Designing a minibinder for a Variovorax Knr4/Smi1-like protein

The binder covers a patch of loops, strands and short helices on a Knr4/Smi1-like domain-containing protein from Variovorax. This surface mixes acidic side chains with aromatic and aliphatic ones.

Target: MRFQKLQGALDSGFLKPALCKFSEPPAETEVLALSAQRPWPLSAAHVDLLSRWGGSSLDEIRIASLDAVRAGSDDRSVQFASDYSGFVFRYDKGGAVLQEDTDGGAMRIVAASMTAFFDDVLLGDQCLALYGEAWLSALREHGLAT

Starting binder, 71 residues: LSKKKLTDEEIIRSAKDIVKNSTPEQIKQIMLEIQKVGESSLNIERFLERHGDDPEAVERFLLILYYRAFG

Modelled complex:
């Protein structure tokens, strides 16, 4: 079961309902069509993410809609999310998650996989580098980090 | 440092009032002060560069800052 912590944080209201704007997920046929047009297919994790929250805003993270995936992806990487701080999140063919700084296009690896990005980096023990001490403390108070 | 909980209604109303009644420079200063209370890592300067002319985006970003500080 992918994205267990993300789903749990939404269900419990840790990610406040007032900060979430849910969109209708893309049709499966449209997702499969995009995946088939690529030199390498969308990962299974990304297909799951799109089917649940494609186009939704979840706190400060916007899950890329299928249109944004199409417009923002190339042969080297796939866009799956963005934030309000000018970063775009991508994964490469190997599944590593890259944070792109849209001021100049610099990229760095921030998670080993999309699942790890949401459950370990955003909502878990590895959040400190991107999200800071206060966020880590909040996660600990809600049993999401140790 | 005074970090007390506000209700959802208080937070939502505050964000709306700020967008309605404040200049761009006042909004920036308010965001910076709220950020100090919540100790958030959000980048206010980059947000405003990209979205500062969009009142809906500004209101939403204020809500995020408010919830970090007082929610």
């Amino acid at each position: 079961m992918r994205f267990q912590k993300l789903q749990g944080a939404l269900d419990s209201g840790f990610l406040k309902p007032a900060l979430c704007k849910f969109s209708e997920p893309p049709a499966e046929t449209e997702v499969l069509a995009l995946s088939a047009q690529r030199p390498w297919p969308l990962s299974a994790a990304h297909v799951d993410l799109l089917s649940r929250w494609g186009g939704s805003s979840l706190d400060e993270i916007r899950i890329a809609s299928l249109d944004a995936v199409r417009a923002g992806s190339d042969d080297r990487s796939v866009q799956f999310a963005s934030d309000y701080s000018g970063f775009v999140f991508r994964y490469d063919k190997g599944g590593a998650v890259l944070q792109e700084d849209t001021d100049g296009g610099a990229m760095r690896i921030v998670a080993a996989s999309m699942t790890a990005f949401f459950d370990d980096v955003l909502l878990g023990d590895q959040c400190l580098a991107l999200y800071g001490e206060a966020w880590l403390s909040a996660l600990r108070e809600h049993g999401l980090a140790t | 440092l005074s970090k007390k909980k506000l209700t959802d209604e208080e937070i939502i109303r505050s964000a709306k009032d700020i967008v309605k009644n404040s200049t761009p420079e006042q909004i920036k200063q308010i965001m910076l002060e709220i950020q100090k209370v919540g100790e958030s890592s959000l980048n206010i300067e980059r947000f405003l560069e990209r979205h500062g002319d969009d009142p809906e985006a500004v209101e939403r970003f204020l809500l995020i800052l408010y919830y970090r500080a007082f929610g």

All structures and outcomes here are computed predictions, not measurements. Each candidate is made from the current lead and compared with it, beginning with the starting binder. Edited residues are the binder's, and the residues they touch are the target's.

1. In helix 4, Ile64 rests against target Leu19, Glu60 and Tyr84, and Tyr67 against Lys16, Ala18 and Leu19. True or false: Ile64Trp with Tyr67Trp would cost binding. Prediction: true, and heavily. No reliable bound arrangement emerges, perhaps because two bulky rings cannot fit here.

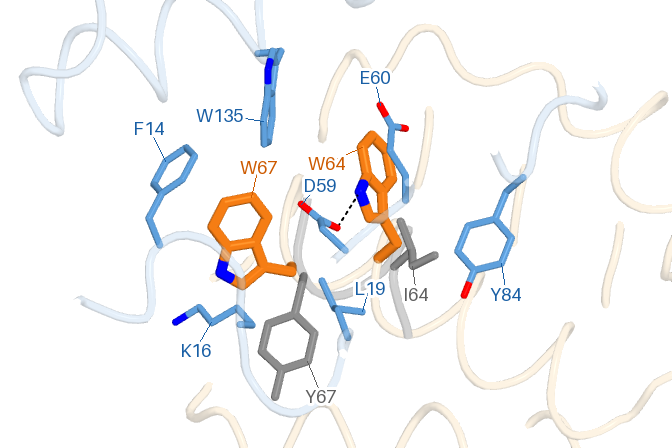
Ile64Trp and Tyr67Trp near target Lys16, Leu19, Glu60 and Tyr84, with old side chains gray, new ones orange and target residues blue. The close-ups each come from a single predicted structure, whose polar contacts are dashed; the discussion ignores those that don't recur across predictions.

2. Phe61 touches target Tyr84, while Arg68 forms a salt bridge with Asp59 and lies against Trp135. Do Phe61Tyr and Arg68Gln improve complementarity? Prediction: no, binding worsens sharply. Tyr61 still meets Tyr84, but Gln68 finds no steady partner, making the lost charge pair the likelier cause.

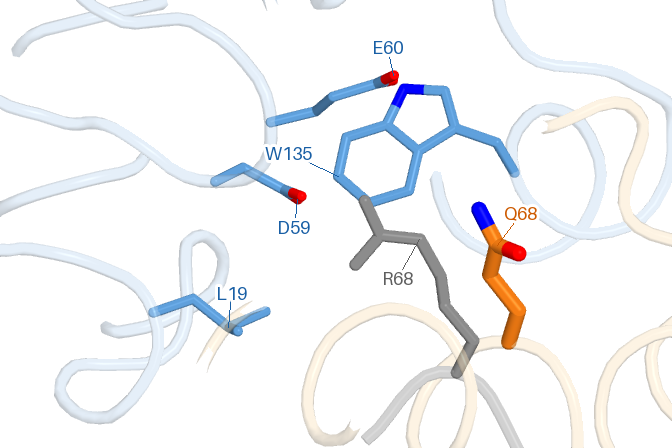
Arg68Gln near target Asp59 and Trp135.

3. Tyr67 covers target Lys16, Ala18 and Leu19. Is Tyr67Met the better binder? Prediction: no, it is comparable, and the lead stays. Methionine keeps Lys16 and Leu19 while binder Leu63 picks up Ala18 and Leu19, so the ring appears dispensable.

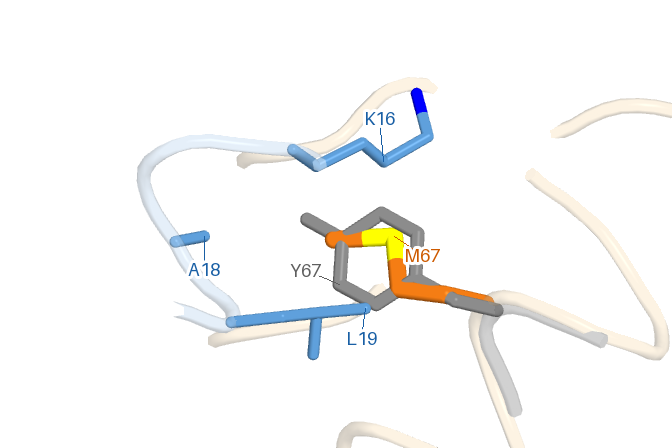
Tyr67Met beside target Lys16, Ala18 and Leu19.

4. Loop residue Glu39 grazes target Ala134. Arg46, in helix 3, hydrogen-bonds to the Ser85 and Gly86 backbone and pairs with Asp101 and Asp103. Do Glu39Lys and Arg46Tyr affect binding at all? Prediction: yes, they weaken it greatly. Lys39 makes no lasting contact. Tyr46 hydrogen-bonds to Thr102 but cannot form the salt bridges, probably the main loss.

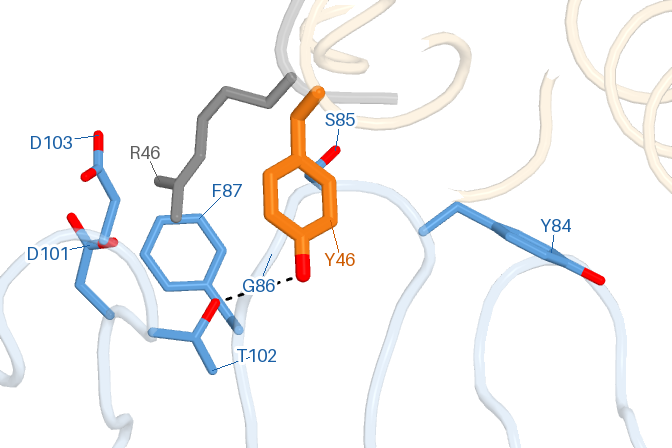
Arg46Tyr near target Ser85, Gly86, Asp101, Thr102 and Asp103.

5. Loop residue Ser41 hydrogen-bonds to the backbone of target Tyr131. True or false: Ser41Glu would cost binding. Prediction: false, binding is retained, and the lead is unchanged. Glutamate lies against Tyr131 and Gly132, which may offset the missing bond.

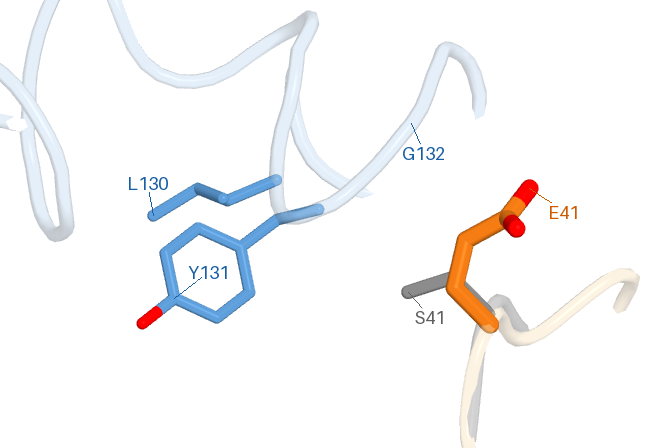
Ser41Glu beside target Tyr131 and Gly132.

6. Arg60, in helix 4, touches target Leu19 and Tyr84 and hydrogen-bonds to Tyr84 and the Leu19 and Asp59 backbone. Does Arg60Met improve complementarity? Prediction: yes, binding improves, and this becomes the current lead. Methionine keeps the packing without the hydrogen bonds. A slimmer, flexible chain may fit better than arginine's broad tip.

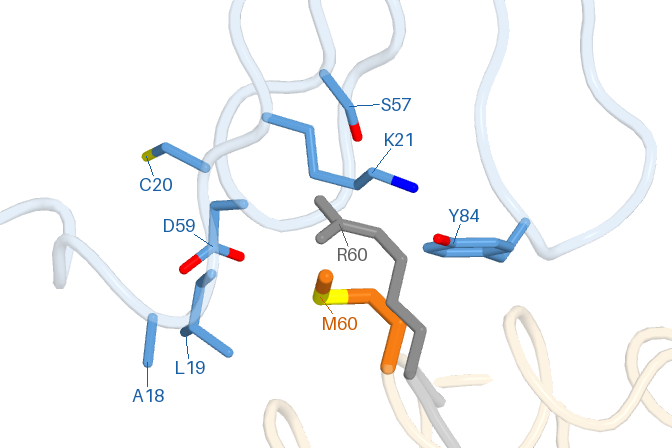
Arg60Met among target Leu19, Asp59 and Tyr84.

7. Met60 sits against target Leu19 and Tyr84, and Arg68 against Asp59 and Trp135. Is Met60Leu with Arg68Ile the better binder? Prediction: no, it is far worse. No dependable complex is modelled. Branching at 60, the lost charge at 68, or both could be responsible.

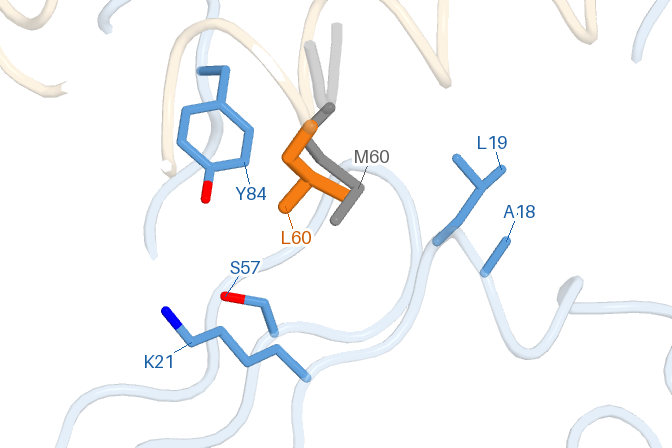
Met60Leu near target Leu19 and Tyr84.

8. Ser41 now only brushes target Leu130 and Tyr131, and Ala57 in helix 4 has no steady contact. Do Ser41Asn and Ala57Leu do anything to binding? Prediction: yes, they strengthen it, and both enter the current lead. Asn41 settles against Tyr131, and Leu57 just reaches Arg62 and Tyr84. The larger side chains may fill gaps, though their contributions cannot be separated.

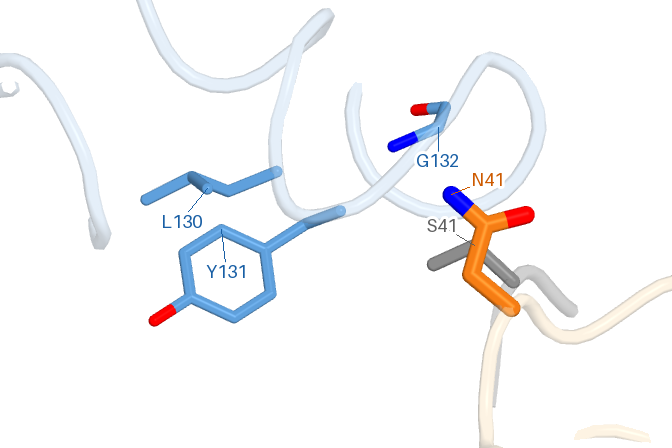
Ser41Asn beside target Leu130 and Tyr131.

9. Arg46 pairs with target Asp101 and Asp103, and Tyr67 covers Lys16, Ala18 and Leu19. True or false: Arg46Trp with Tyr67Leu would cost binding. Prediction: true, much is lost. Trp46 lies along Tyr84, Ser85 and Gly86 without salt bridges. Leu67 keeps the same partners as the tolerated methionine, so suspicion falls on position 46.

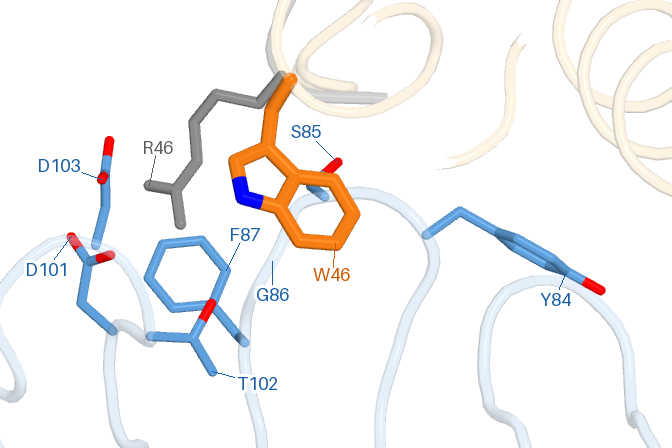
Arg46Trp near target Tyr84, Ser85, Gly86, Asp101 and Asp103.

10. Phe47, in helix 3, leans on target Tyr84. Does Phe47Trp improve complementarity? Prediction: no, binding is much worse. The binder has no convincing placement, suggesting that the larger ring crowds either Tyr84 or the binder's own helices.

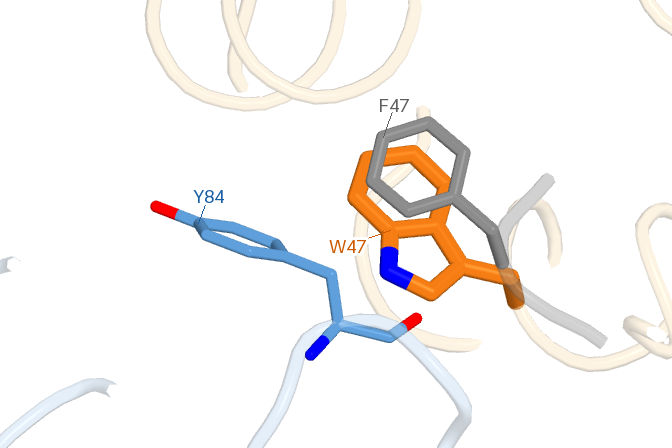
Phe47Trp beside target Tyr84.

11. Loop residue Leu42 touches target Glu60, while binder Met60 touches Leu19 and Tyr84. Is Leu42Gln with Met60Lys the better binder? Prediction: yes, it is better, and both edits carry forward. Gln42 adds a hydrogen bond to Glu60. Lys60 keeps methionine's packing and restores the hydrogen bonds arginine made, plausibly combining a slim chain with a useful polar tip. Either edit could account for the gain.

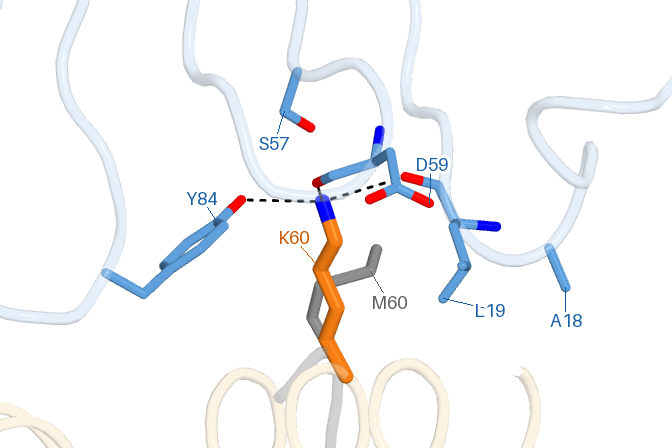
Met60Lys among target Leu19, Asp59 and Tyr84.

12. Arg50, in helix 3, touches target Gly86, hydrogen-bonds to Thr102 and pairs with Asp103. Ile64 rests on Leu19 and Glu60. Do Arg50His and Ile64Lys change binding at all? Prediction: yes, they weaken it severely. His50 scarcely reaches arginine's partners. Lys64 gains a salt bridge to Glu60, which seems insufficient compensation.

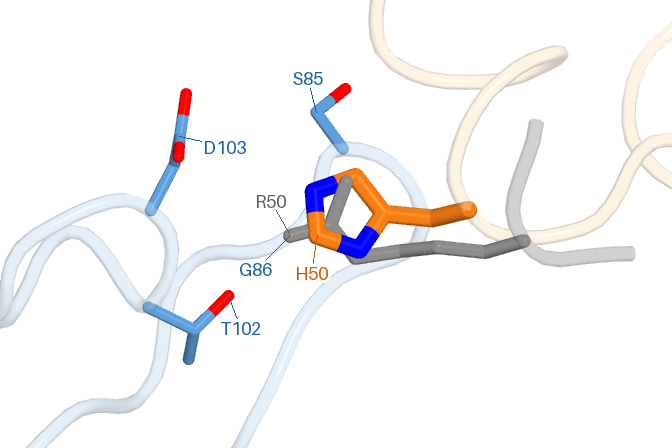
Arg50His near target Gly86, Thr102 and Asp103.

13. Phe61, in helix 4, contacts target Tyr84. True or false: Phe61Met would cost binding. Prediction: false, binding holds about level, and the lead keeps phenylalanine. Methionine only skims Tyr84, so this contact probably contributes little.

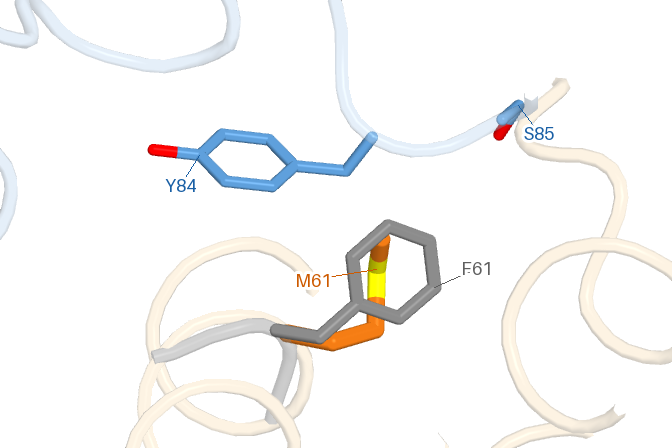
Phe61Met beside target Tyr84.

14. Leu57 now rests on target Tyr84, and Ile64 on Leu19 and Glu60. Do Leu57Val and Ile64Lys improve complementarity? Prediction: no, binding worsens greatly. No trustworthy complex results. Both candidates with Lys64 fare poorly, hinting that charge is unwelcome there, although neither tests it alone.

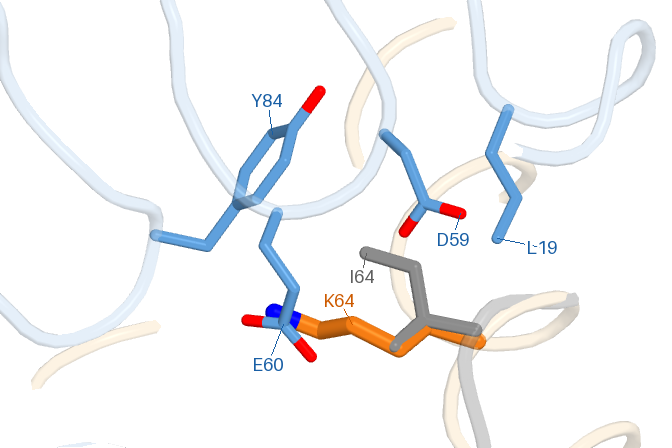
Ile64Lys near target Leu19 and Glu60.

15. Loop residue Asn43 grazes target Ser85, and Arg46 bridges Asp101 and Asp103. Is Asn43Gln with Arg46Gln the better binder? Prediction: no, it is much worse. Gln43 hydrogen-bonds to the Ser85 backbone, but Gln46 makes only faint contact, and binder Arg50 loses its salt bridge too. A neutral amide seems a poor substitute beside these aspartates.

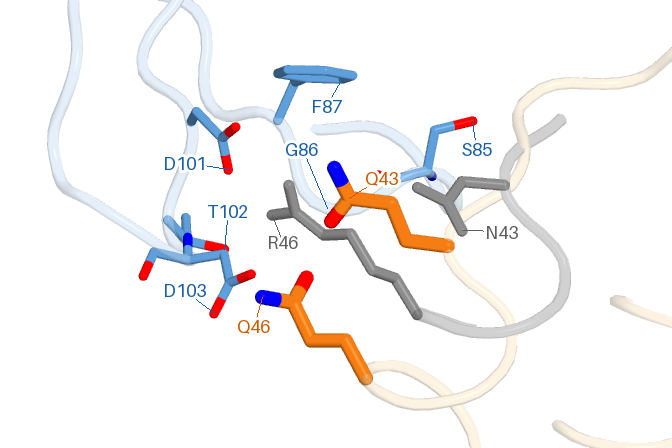
Arg46Gln and Asn43Gln near target Ser85, Asp101 and Asp103.

16. Gln42 hydrogen-bonds to target Glu60, and Arg46 pairs with Asp101 and Asp103. Do Gln42Arg and Arg46His make any difference to binding? Prediction: yes, they weaken it considerably. Arg42 forms a salt bridge with Glu60, but binder Asn41 loses Leu130 and Tyr131. His46 hydrogen-bonds to Asp103, yet probably lacks the reach and charge to engage both aspartates.

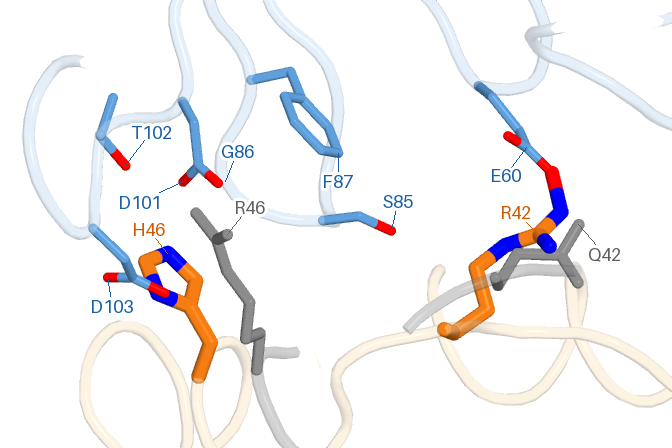
Arg46His and Gln42Arg near target Glu60, Asp101 and Asp103.

17. His51, in helix 3, touches target Tyr84, and Ile64 touches Leu19 and Glu60. True or false: His51Gln with Ile64Tyr would cost binding. Prediction: true, by a wide margin. Gln51 hydrogen-bonds to the Tyr84 backbone and Tyr64 to Glu60, but binder Gln42, Arg50 and Lys60 each lose a contact. The larger ring may displace its neighbors.

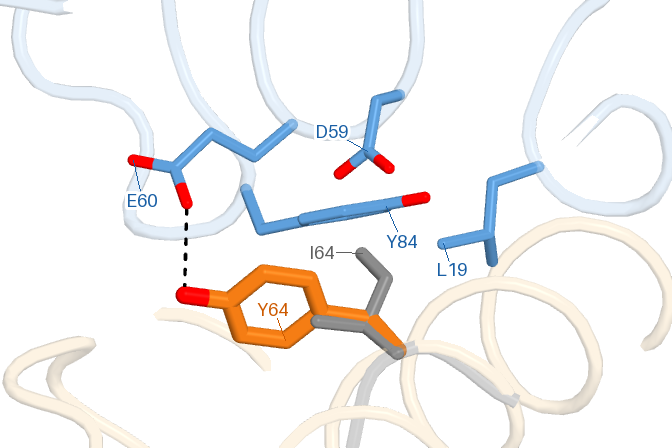
Ile64Tyr among target Leu19, Glu60 and Tyr84.

The best design overall is candidate 11, which carries Ser41Asn, Leu42Gln, Ala57Leu and Arg60Lys relative to the start. It is predicted to bind far better than the starting design, with a confidently modelled interface.

Final binder: LSKKKLTDEEIIRSAKDIVKNSTPEQIKQIMLEIQKVGESNQNIERFLERHGDDPELVEKFLLILYYRAFG

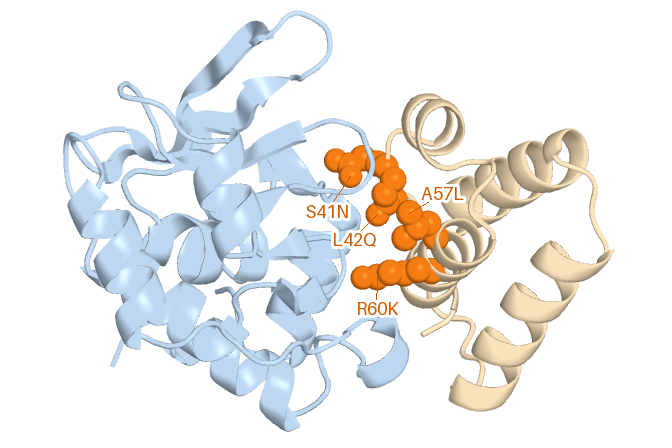
The whole final complex, with the target pale blue, the binder pale orange and side chains that differ from the start as orange spheres.

What does this target want? The predictions favor long, positive side chains facing its acids: binder Arg46 and Arg50 at target Asp101 and Asp103, and Arg68 at Asp59 and Glu60. Every candidate replacing one of these arginines fares far worse, though each also carries a second edit.

Around target Leu19 and Tyr84, the predictions favor moderately sized packing residues, namely binder Phe47, His51, Leu57 and Ile64, with a slim, unbranched chain at 60, best of all lysine alongside Gln42. In the binder's loop, Asn41 and Gln42 supply hydrogen bonds to the target's Leu130 backbone and Glu60. Binder positions 61 and 67 each tolerate methionine.

The modelled outcomes argue against tryptophan at 47 and, less directly, against large rings or lysine at 64. They also discourage giving up the arginines for new contacts elsewhere.